# Editing an antibody against a transglycosylase SLT domain-containing protein

The target is a transglycosylase SLT domain-containing protein: MGITPAYGYNPNIESYKLYAHMKLLNDKQYRCLVTLWNLESKWNPKADNPKSSAYGIPQLLNMSETNPYKQIDLGIKYITYHKIYKGDMCKALERHKKVGHY

The starting antibody Fv, with heavy (HC) and light (LC) chains each numbered sequentially: VH: EVQLQQSGPELVKPGASVKISCKASGYTFTEADTNWVKQSHGKSLEWIGDIFPSDGDTSYNQKFKARATLTVDKSSSTAYMELRSLTSEDSAVYYCVKRELSRNIQLLKEVWGTGTTVTVSS VL: DIVMTQSPASLAVSLGQRATISCRASKSVKNFYLKVVHWYQQKPGQPPKLLIYLDDYLASGVPVRFSGSGSGTDFTLNIHPVEEEDVATYYCQHFHGTLETFGSGTKLEIK

The two are predicted to dock like this:
């Protein structure tokens, strides 16, 4: 079942994006991350992928964290730690565009 | 379980080269990054570099880039580190380290190899 | 270049008390906000063991008396209460872009 604007609207999404913007302090990285997590979850902290254990805004596997701001922190830390991305949100987006996940 | 078994101690002369092996077991070797770390006696740890066995992609600490070469043999699940032009400052214990790359970072684990002591003596 | 300053170099703590170990990055660089710190314990004759990853996540099997905290340039490992088995050397590791840098180490002893 898809999410419609009337059904799935979350007024806190702008607060989530602002939080991420302040963590990154870089407009290009911010725009890449916004695009990436729109593709992953539409920035929904309760997004639950029916085909895997991916959950929340960053769609990390088996993630039990339910706090949206902690989800954002964890997703940014994953990209920061990752050997290929090394903190570059645009490389994570590029990977997603190529293979459908990051 | 997950194990990284390293080759035995090396006693070498200045100017020589050494090649250390790291045999992986208990996981799919091509799915995890293999890192190399140096520990001199009484000194801190230094990251040398890493290699992703699937495609052989490498990254190196600039300090070691001219003298170190990381390779893998996928058929034997073995990583190698070669260090050239040895000096007494290269006397150390060298570790290989399996590092997690999956999106399941809440269960992150690192596995360290058994260590290989290299002694450079004049 | 980033230098990770770890303090103190050695620490003697009574059983049951708190040990506090600090790790500080010396250089402010671009993407300063994008860093991750790991903490390791190393006992003599053994390889390092991961205690804390991604700043404050406890590695599997590590007692809850270990905790990590910090942000920006300053990171802290706390051990409370200190037990005899905690005698070891502790290292931080900093991930920042393509850089991976270890701290100089802190030896913990029971007094």
């Amino acid at each position: 079942m898809g999410i419609t604007p009337a059904y799935g609207y979350n007024p806190n999404i702008e607060s989530y994006k602002l939080y991420a913007h302040m963590k990154l302090l870089n407009d290009k990285q911010y725009r890449c991350l916004v695009t990436l997590w729109n593709l992953e979850s539409k920035w929904n902290p309760k997004a639950d992928n029916p085909k895997s254990s991916a959950y929340g805004i960053p769609q990390l596997l088996n993630m039990s964290e339910t706090n949206p701001y902690k989800q954002i922190d964890l997703g940014i830390k994953y990209i920061t730690y990752h050997k290929i991305y090394k903190g570059d949100m645009c490389k994570a987006l590029e990977r997603h565009k190529k293979v459908g996940h990051y | 379980e997950v194990q990284l078994q390293q080759s035995g101690p090396e006693l070498v002369k200045p100017g020589a080269s050494v090649k250390i092996s790291c045999k992986a077991s208990g996981y799919t070797f091509t799915e995890a990054d293999t890192n190399w770390v140096k520990q001199s006696h009484g000194k801190s740890l230094e990251w040398i570099g890493d290699i992703f066995p699937s495609d052989g992609d490498t990254s190196y600490n600039q300090k070691f880039k001219a003298r170190a070469t990381l390779t893998v043999d996928k058929s034997s699940s073995t990583a190698y580190m070669e260090l050239r032009s040895l000096t007494s400052e290269d006397s150390a214990v060298y570790y290989c380290v399996k590092r997690e790359l999956s999106r399941n970072i809440q269960l992150l684990k690192e596995v360290w190899g058994t260590g290989t002591t290299v002694t450079v003596s004049s | 270049d980033i230098v990770m300053t770890q303090s103190p170099a050695s620490l003697a703590v009574s059983l049951g008390q708190r040990a506090t170990i600090s790790c500080r990055a010396s250089k402010s660089v671009k993407n300063f906000y994008l860093k991750v710190v790991h903490w390791y314990q190393q006992k003599p004759g053994q390889p390092p063991k991961l205690l804390i990853y991604l700043d404050d996540y406890l590695a599997s099997g590590v007692p809850v008396r270990f905790s990590g905290s910090g942000s920006g340039t300053d990171f802290t490992l706390n051990i409370h209460p200190v037990e005899e088995e905690d005698v070891a050397t502790y290292y931080c590791q900093h991930f920042h872009g393509t850089l991976e840098t270890f701290g100089s180490g802190t030896k913990l002893e029971i007094k």

Every structure and binding change here is a computer prediction, untested at the bench.

## 1. What do HC D50Q and LC L34M do?

HC Asp50 forms a salt bridge with target Lys83, and LC Leu34 rests against target Leu24 and Ile76. (Residues without a chain label are always the target's.) The mutant is a poorer predicted binder. LC Met34 trades Leu24 for Lys23, while HC Gln50 only grazes Lys83, which also loses its bonds to HC Asp33 and HC Asp57. Removing a negative charge beside this lysine may be the cost.

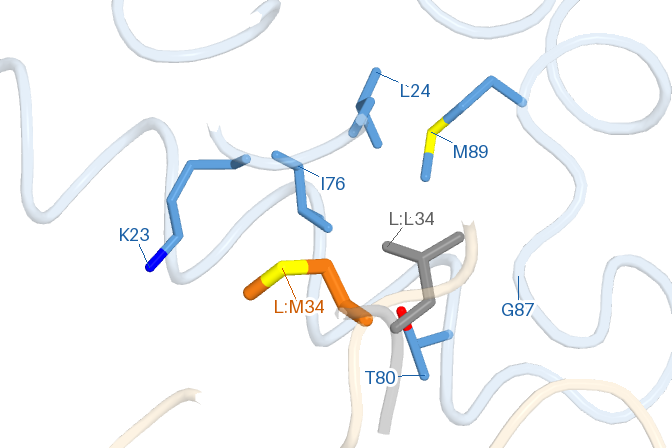
LC L34M near target Lys23, Leu24 and Ile76, with the old side chain gray, the new one orange and the target blue. Only one of the repeated predictions is pictured each time, with dashes for its possible hydrogen bonds; a bond that most other predictions lack is treated as absent in the text.

## 2. How do HC R103L and LC Y33V fare?

HC Arg103 lies among Leu60, Leu61, Tyr78 and Tyr102 and hydrogen-bonds to the Gln59 backbone. LC Tyr33 touches Leu25. The pair is predicted to weaken binding. LC Val33 contacts Leu24 instead. HC Leu103 keeps most of the greasy contacts but loses Leu60 and the Gln59 bond, suggesting that this pocket wants a long side chain with a polar tip.

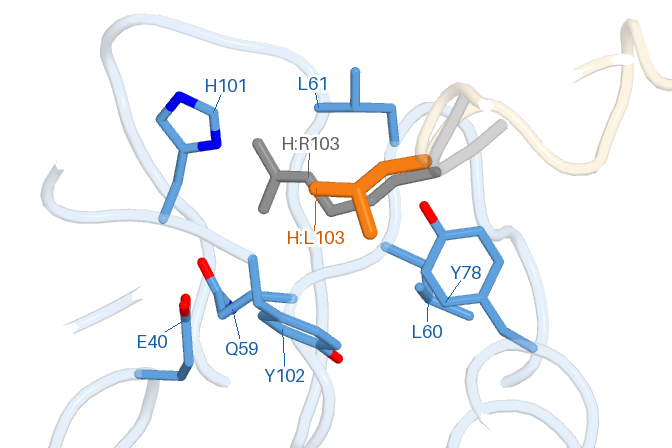
HC R103L among target Gln59, Leu60, Leu61, Tyr78 and Tyr102.

## 3. What about HC R103K with LC F95A and G97I?

HC Arg103 fills that pocket, LC Phe95 leans on Tyr81, and LC Gly97 skims Lys86. The calculation strongly disfavors this mutant. HC Lys103 keeps arginine's contacts and adds a salt bridge to Glu40, so suspicion falls on the light chain, where LC Ala95 loses Tyr81 and LC Ile97 merely brushes Thr80.

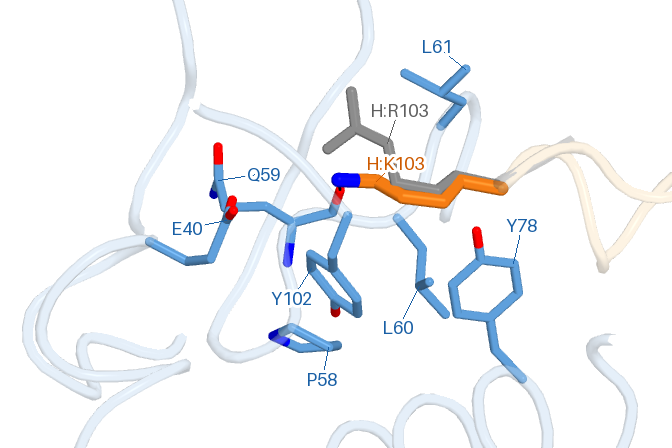
HC R103K with target Glu40, Gln59, Leu61 and Tyr78.

## 4. What if HC R103L joins LC L54F and Y57R?

Besides HC Arg103, this changes LC Leu54, which meets Lys77 and Tyr81, and LC Tyr57, which touches Leu74. Predicted binding weakens sharply. The pose shifts, and HC Leu103 holds only Tyr78. LC Phe54 and LC Arg57 keep the old contacts, so the loosened pocket is a plausible cause.

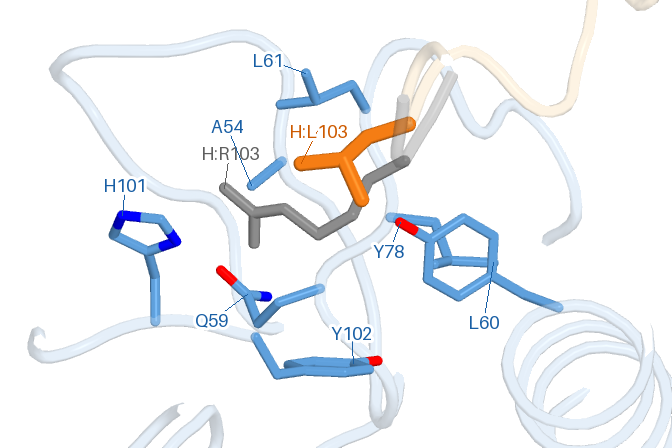
HC R103L near target Leu60, Leu61 and Tyr78.

## 5. How do HC R103K and I105Q combine?

Near HC Arg103 in CDR-H3, HC Ile105 sits against Leu60, Leu74 and Tyr78. The combination is predicted to be highly deleterious. No reliable complex emerges to inspect, though a polar glutamine may suit that hydrophobic patch poorly.

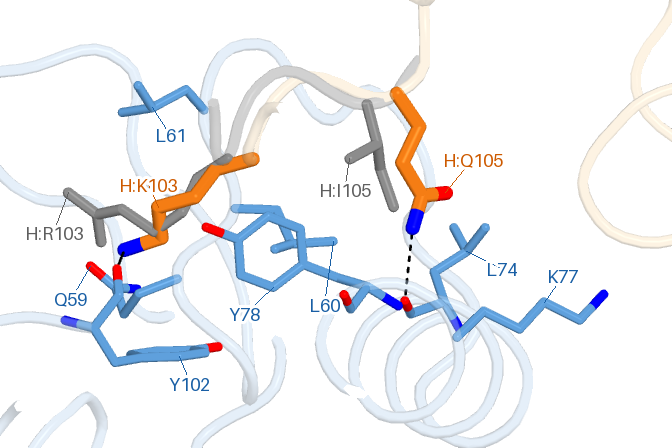
HC R103K and I105Q with target Leu60, Leu74 and Tyr78.

## 6. What comes of LC N31K, F32N and T98D?

LC Asn31 and LC Phe32 make no lasting target contact, while LC Thr98 rests against Lys86. This mutant is predicted to strengthen binding and becomes the current lead, carrying all three edits forward. LC Asp98 forms a salt bridge with Lys86, LC Asn32 lightly touches Lys86 and Gly87, and LC Lys31 stays clear. The new charge pair is a likely contributor, but it is not tested alone.

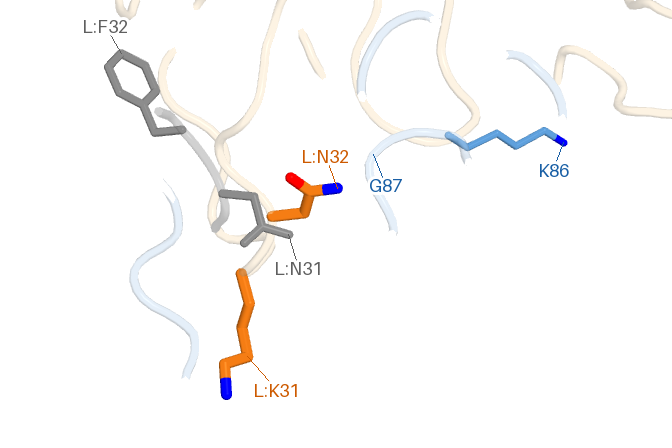
LC F32N and N31K near target Lys86 and Gly87, with the old binder laid onto the new pose.

## 7. What do HC S59K, HC N104S and LC D56S change?

In the current lead, HC Ser59 hydrogen-bonds to Lys86, HC Asn104 contacts Leu61 and bonds to Asn62, and LC Asp56 grazes Lys77. The calculation disfavors the set. HC Ser104 keeps its bond, but LC Ser56 leaves the target and HC Lys59 loses Lys86. Making the antibody more positive near target lysines probably hurts.

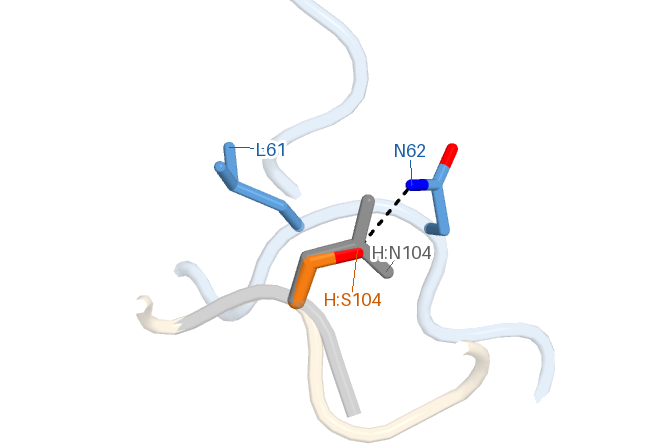
HC N104S beside target Leu61 and Asn62.

## 8. How about HC N35Q, HC D50E and LC L54F?

HC Asn35 has no stable target contact, HC Asp50 pairs with Lys83, and LC Leu54 meets Lys77 and Tyr81. Together the edits are predicted to be neutral, so the current lead stays. HC Gln35 remains out of contact, HC Glu50 preserves the salt bridge, and LC Phe54 adds Leu74 and Tyr78 with no net gain. At HC 50, charge seems to matter more than length.

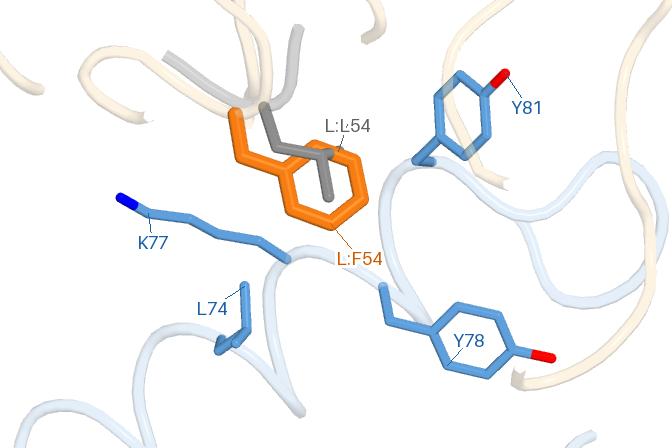
LC L54F among target Leu74, Lys77, Tyr78 and Tyr81.

## 9. What happens with HC S59I, LC F95Q and LC D98S?

HC Ser59 and LC Asp98 both hold Lys86, and LC Phe95 lies against Tyr81. The result is a much poorer predicted binder. Its placement is too uncertain to read, but giving up these Lys86 bonds along with an aromatic contact could explain the drop.

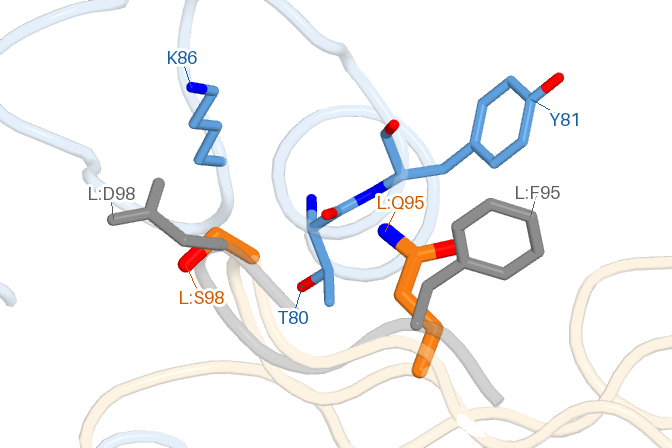
LC F95Q and D98S near target Tyr81 and Lys86, with the mutant laid onto the earlier pose.

## 10. What do HC E110D and LC G97W bring?

HC Glu110 only brushes Tyr81, as LC Gly97 does Lys86. This pair is predicted to weaken binding greatly. HC Asp110 loses touch, while LC Trp97 spreads across Thr80 to Lys83 and Lys86. The pose shifts, and CDR-H3 loses its Asn62 bond and Leu74 contact. The bulky ring may make its own contacts at the expense of others.

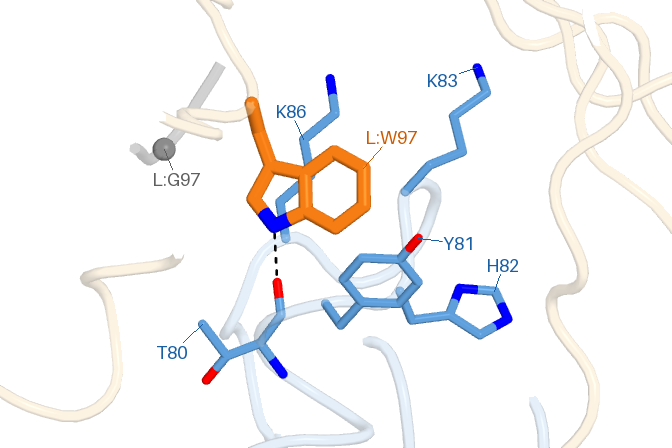
LC G97W against target Thr80, Tyr81, His82, Lys83 and Lys86, with the old binder laid onto the new pose.

## 11. How do HC N104D and Q106E affect binding?

HC Asn104 touches Leu61 and bonds to Asn62, which HC Gln106 also contacts. Predicted binding is essentially unchanged, and neither edit is kept. HC Asp104 reproduces asparagine's contacts, probably thanks to its similar shape, while HC Glu106 only skims Asn62. Neither acid finds a positive partner.

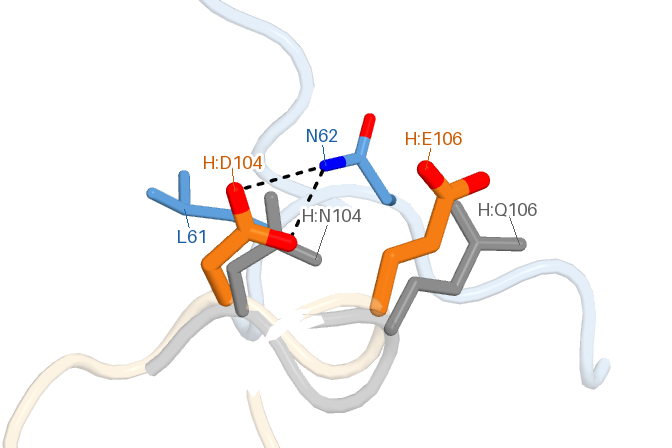
HC N104D and Q106E beside target Leu61 and Asn62.

## 12. What if HC R103K accompanies HC N104D?

In the current lead, HC Arg103 also forms a salt bridge with Glu40, while HC Asn104 bonds to Asn62. The calculation rates the mutant about level, so the lead stands. HC Lys103 retains the Glu40 and Gln59 bonds, and HC Asp104 keeps Asn62. Lysine appears to be a fair substitute for arginine.

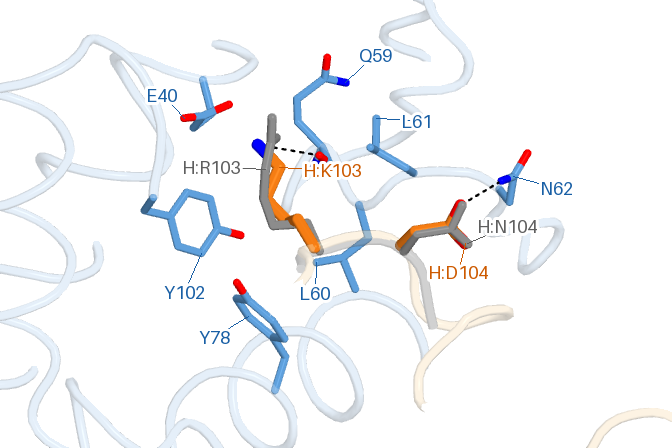
HC R103K and N104D with target Glu40, Gln59, Leu61 and Asn62.

## 13. And HC R103K with LC F95A?

HC Arg103 reaches Glu40, and LC Phe95 contacts Tyr81. The edits are predicted to be strongly deleterious. HC Lys103 keeps every contact, but LC Ala95 scarcely reaches Tyr81, and HC Leu101 loses backbone bonds to Tyr78 and His82. Since mutant 12 tolerates the lysine, the missing phenyl ring is the likely cause.

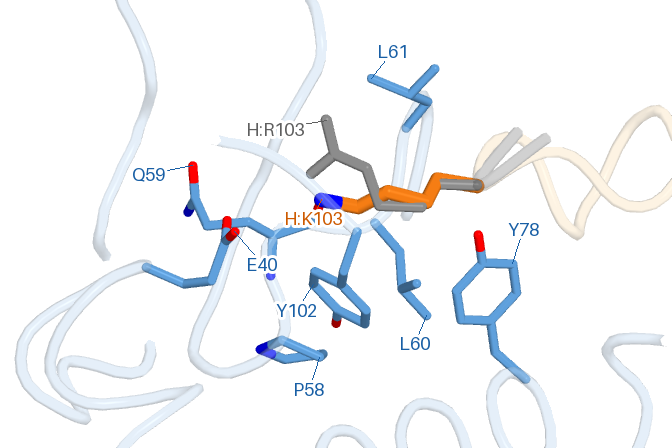
HC R103K among target Glu40, Leu60, Tyr78 and Tyr102.

## 14. How do HC D33F, N104Q and I105Y perform?

HC Asp33 touches Lys83, HC Asn104 bonds to Asn62, and HC Ile105 meets Leu74. This is a poorer predicted binder. Those contacts survive, and HC Phe33 adds Ile84 while HC Tyr105 adds Met63, so contacts do not explain the decline. Losing an acid near Lys83 might contribute.

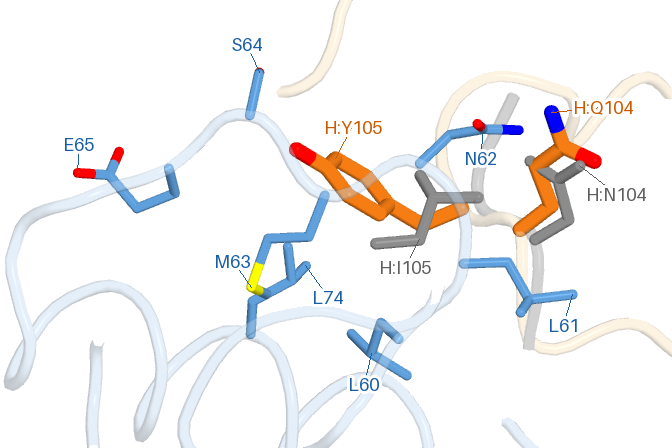
HC I105Y and N104Q near target Asn62, Met63 and Leu74.

## 15. What do HC R103K and LC Y57L do together?

HC Arg103 pairs with Glu40, and LC Tyr57 rests against Leu74. The pair is predicted to be beneficial, and both edits enter the current lead. HC Lys103 matches arginine's contacts, while LC Leu57 makes only slight contact with Leu74, leaving the gain unexplained. Mutant 12's neutral result hints at LC Y57L, without isolating it.

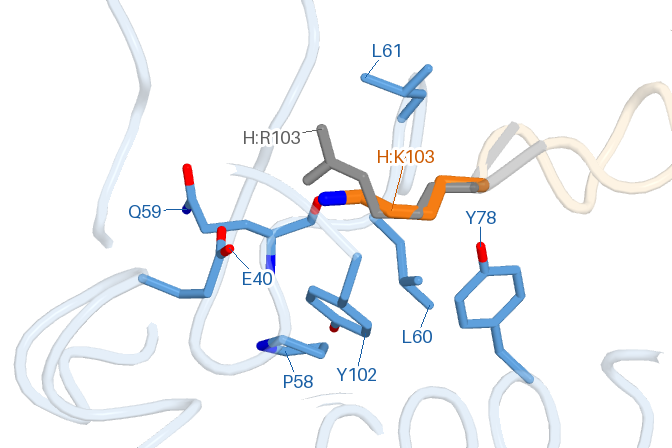
HC R103K with target Glu40, Gln59, Leu61 and Tyr102.

## 16. What comes of HC N104D with LC G97I?

HC Asn104 bonds to Asn62, and LC Gly97 grazes Lys86. The mutant is disfavored by the calculation, though its contacts hardly change. HC N104D appears in two neutral mutants, whereas every mutant replacing LC Gly97 fares worse, so CDR-L3 may need glycine's small size or flexibility.

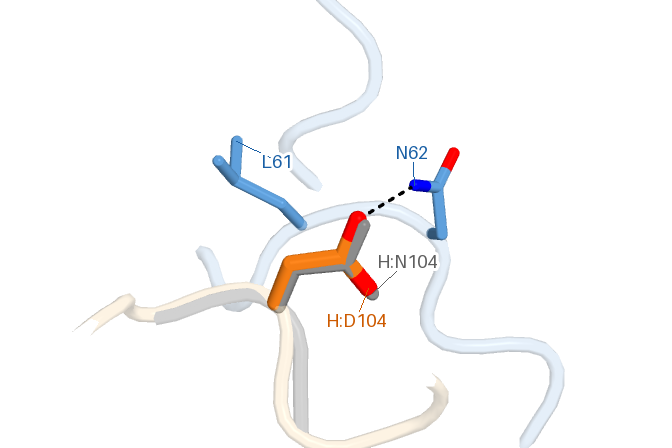
HC N104D next to target Leu61 and Asn62.

## 17. How do HC R99F and LC D55W fare?

HC Arg99 lies against Tyr81, and LC Asp55 forms a salt bridge with Lys77. These edits are predicted to weaken binding severely. No dependable pose results, but large aromatics could crowd the interface, and tryptophan cannot replace the charge pair.

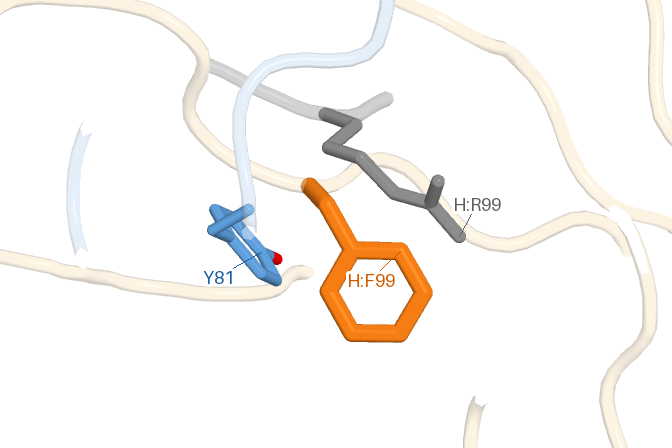
HC R99F beside target Tyr81.

## What does this target want from a binder?

The best design is mutant 15, a far better predicted binder than the start. It carries HC R103K and LC N31K, F32N, Y57L and T98D.

Its sequence is: VH: EVQLQQSGPELVKPGASVKISCKASGYTFTEADTNWVKQSHGKSLEWIGDIFPSDGDTSYNQKFKARATLTVDKSSSTAYMELRSLTSEDSAVYYCVKRELSKNIQLLKEVWGTGTTVTVSS VL: DIVMTQSPASLAVSLGQRATISCRASKSVKKNYLKVVHWYQQKPGQPPKLLIYLDDLLASGVPVRFSGSGSGTDFTLNIHPVEEEDVATYYCQHFHGDLETFGSGTKLEIK

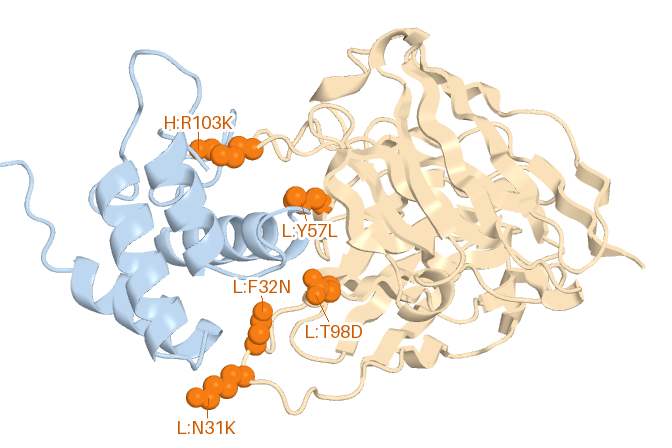
The final complex, with the target pale blue, the binder pale orange and side chains that differ from the start as orange spheres.

The predictions favor acids facing the target's lysines: HC 50 and 57 at Lys83, LC 55 and 56 at Lys77, and LC 98 at Lys86, supported by HC Ser59. They favor lysine or arginine at HC 103, long enough to pass Leu60, Tyr78 and Tyr102 and reach Glu40. HC 104 suits asparagine or aspartate beside Asn62, and HC Ile105 supplies a hydrophobic partner for Leu74. Tyr81 is best left surrounded by LC Phe95 and neighbors such as HC Arg99, HC Leu108 and LC His38.

The predictions disfavor mutants that remove those acids, put leucine at HC 103, strip the ring from LC 95 or add bulk at LC 97. Because the edits come in groups, each preference is an inference, and extra contacts alone do not promise stronger predicted binding.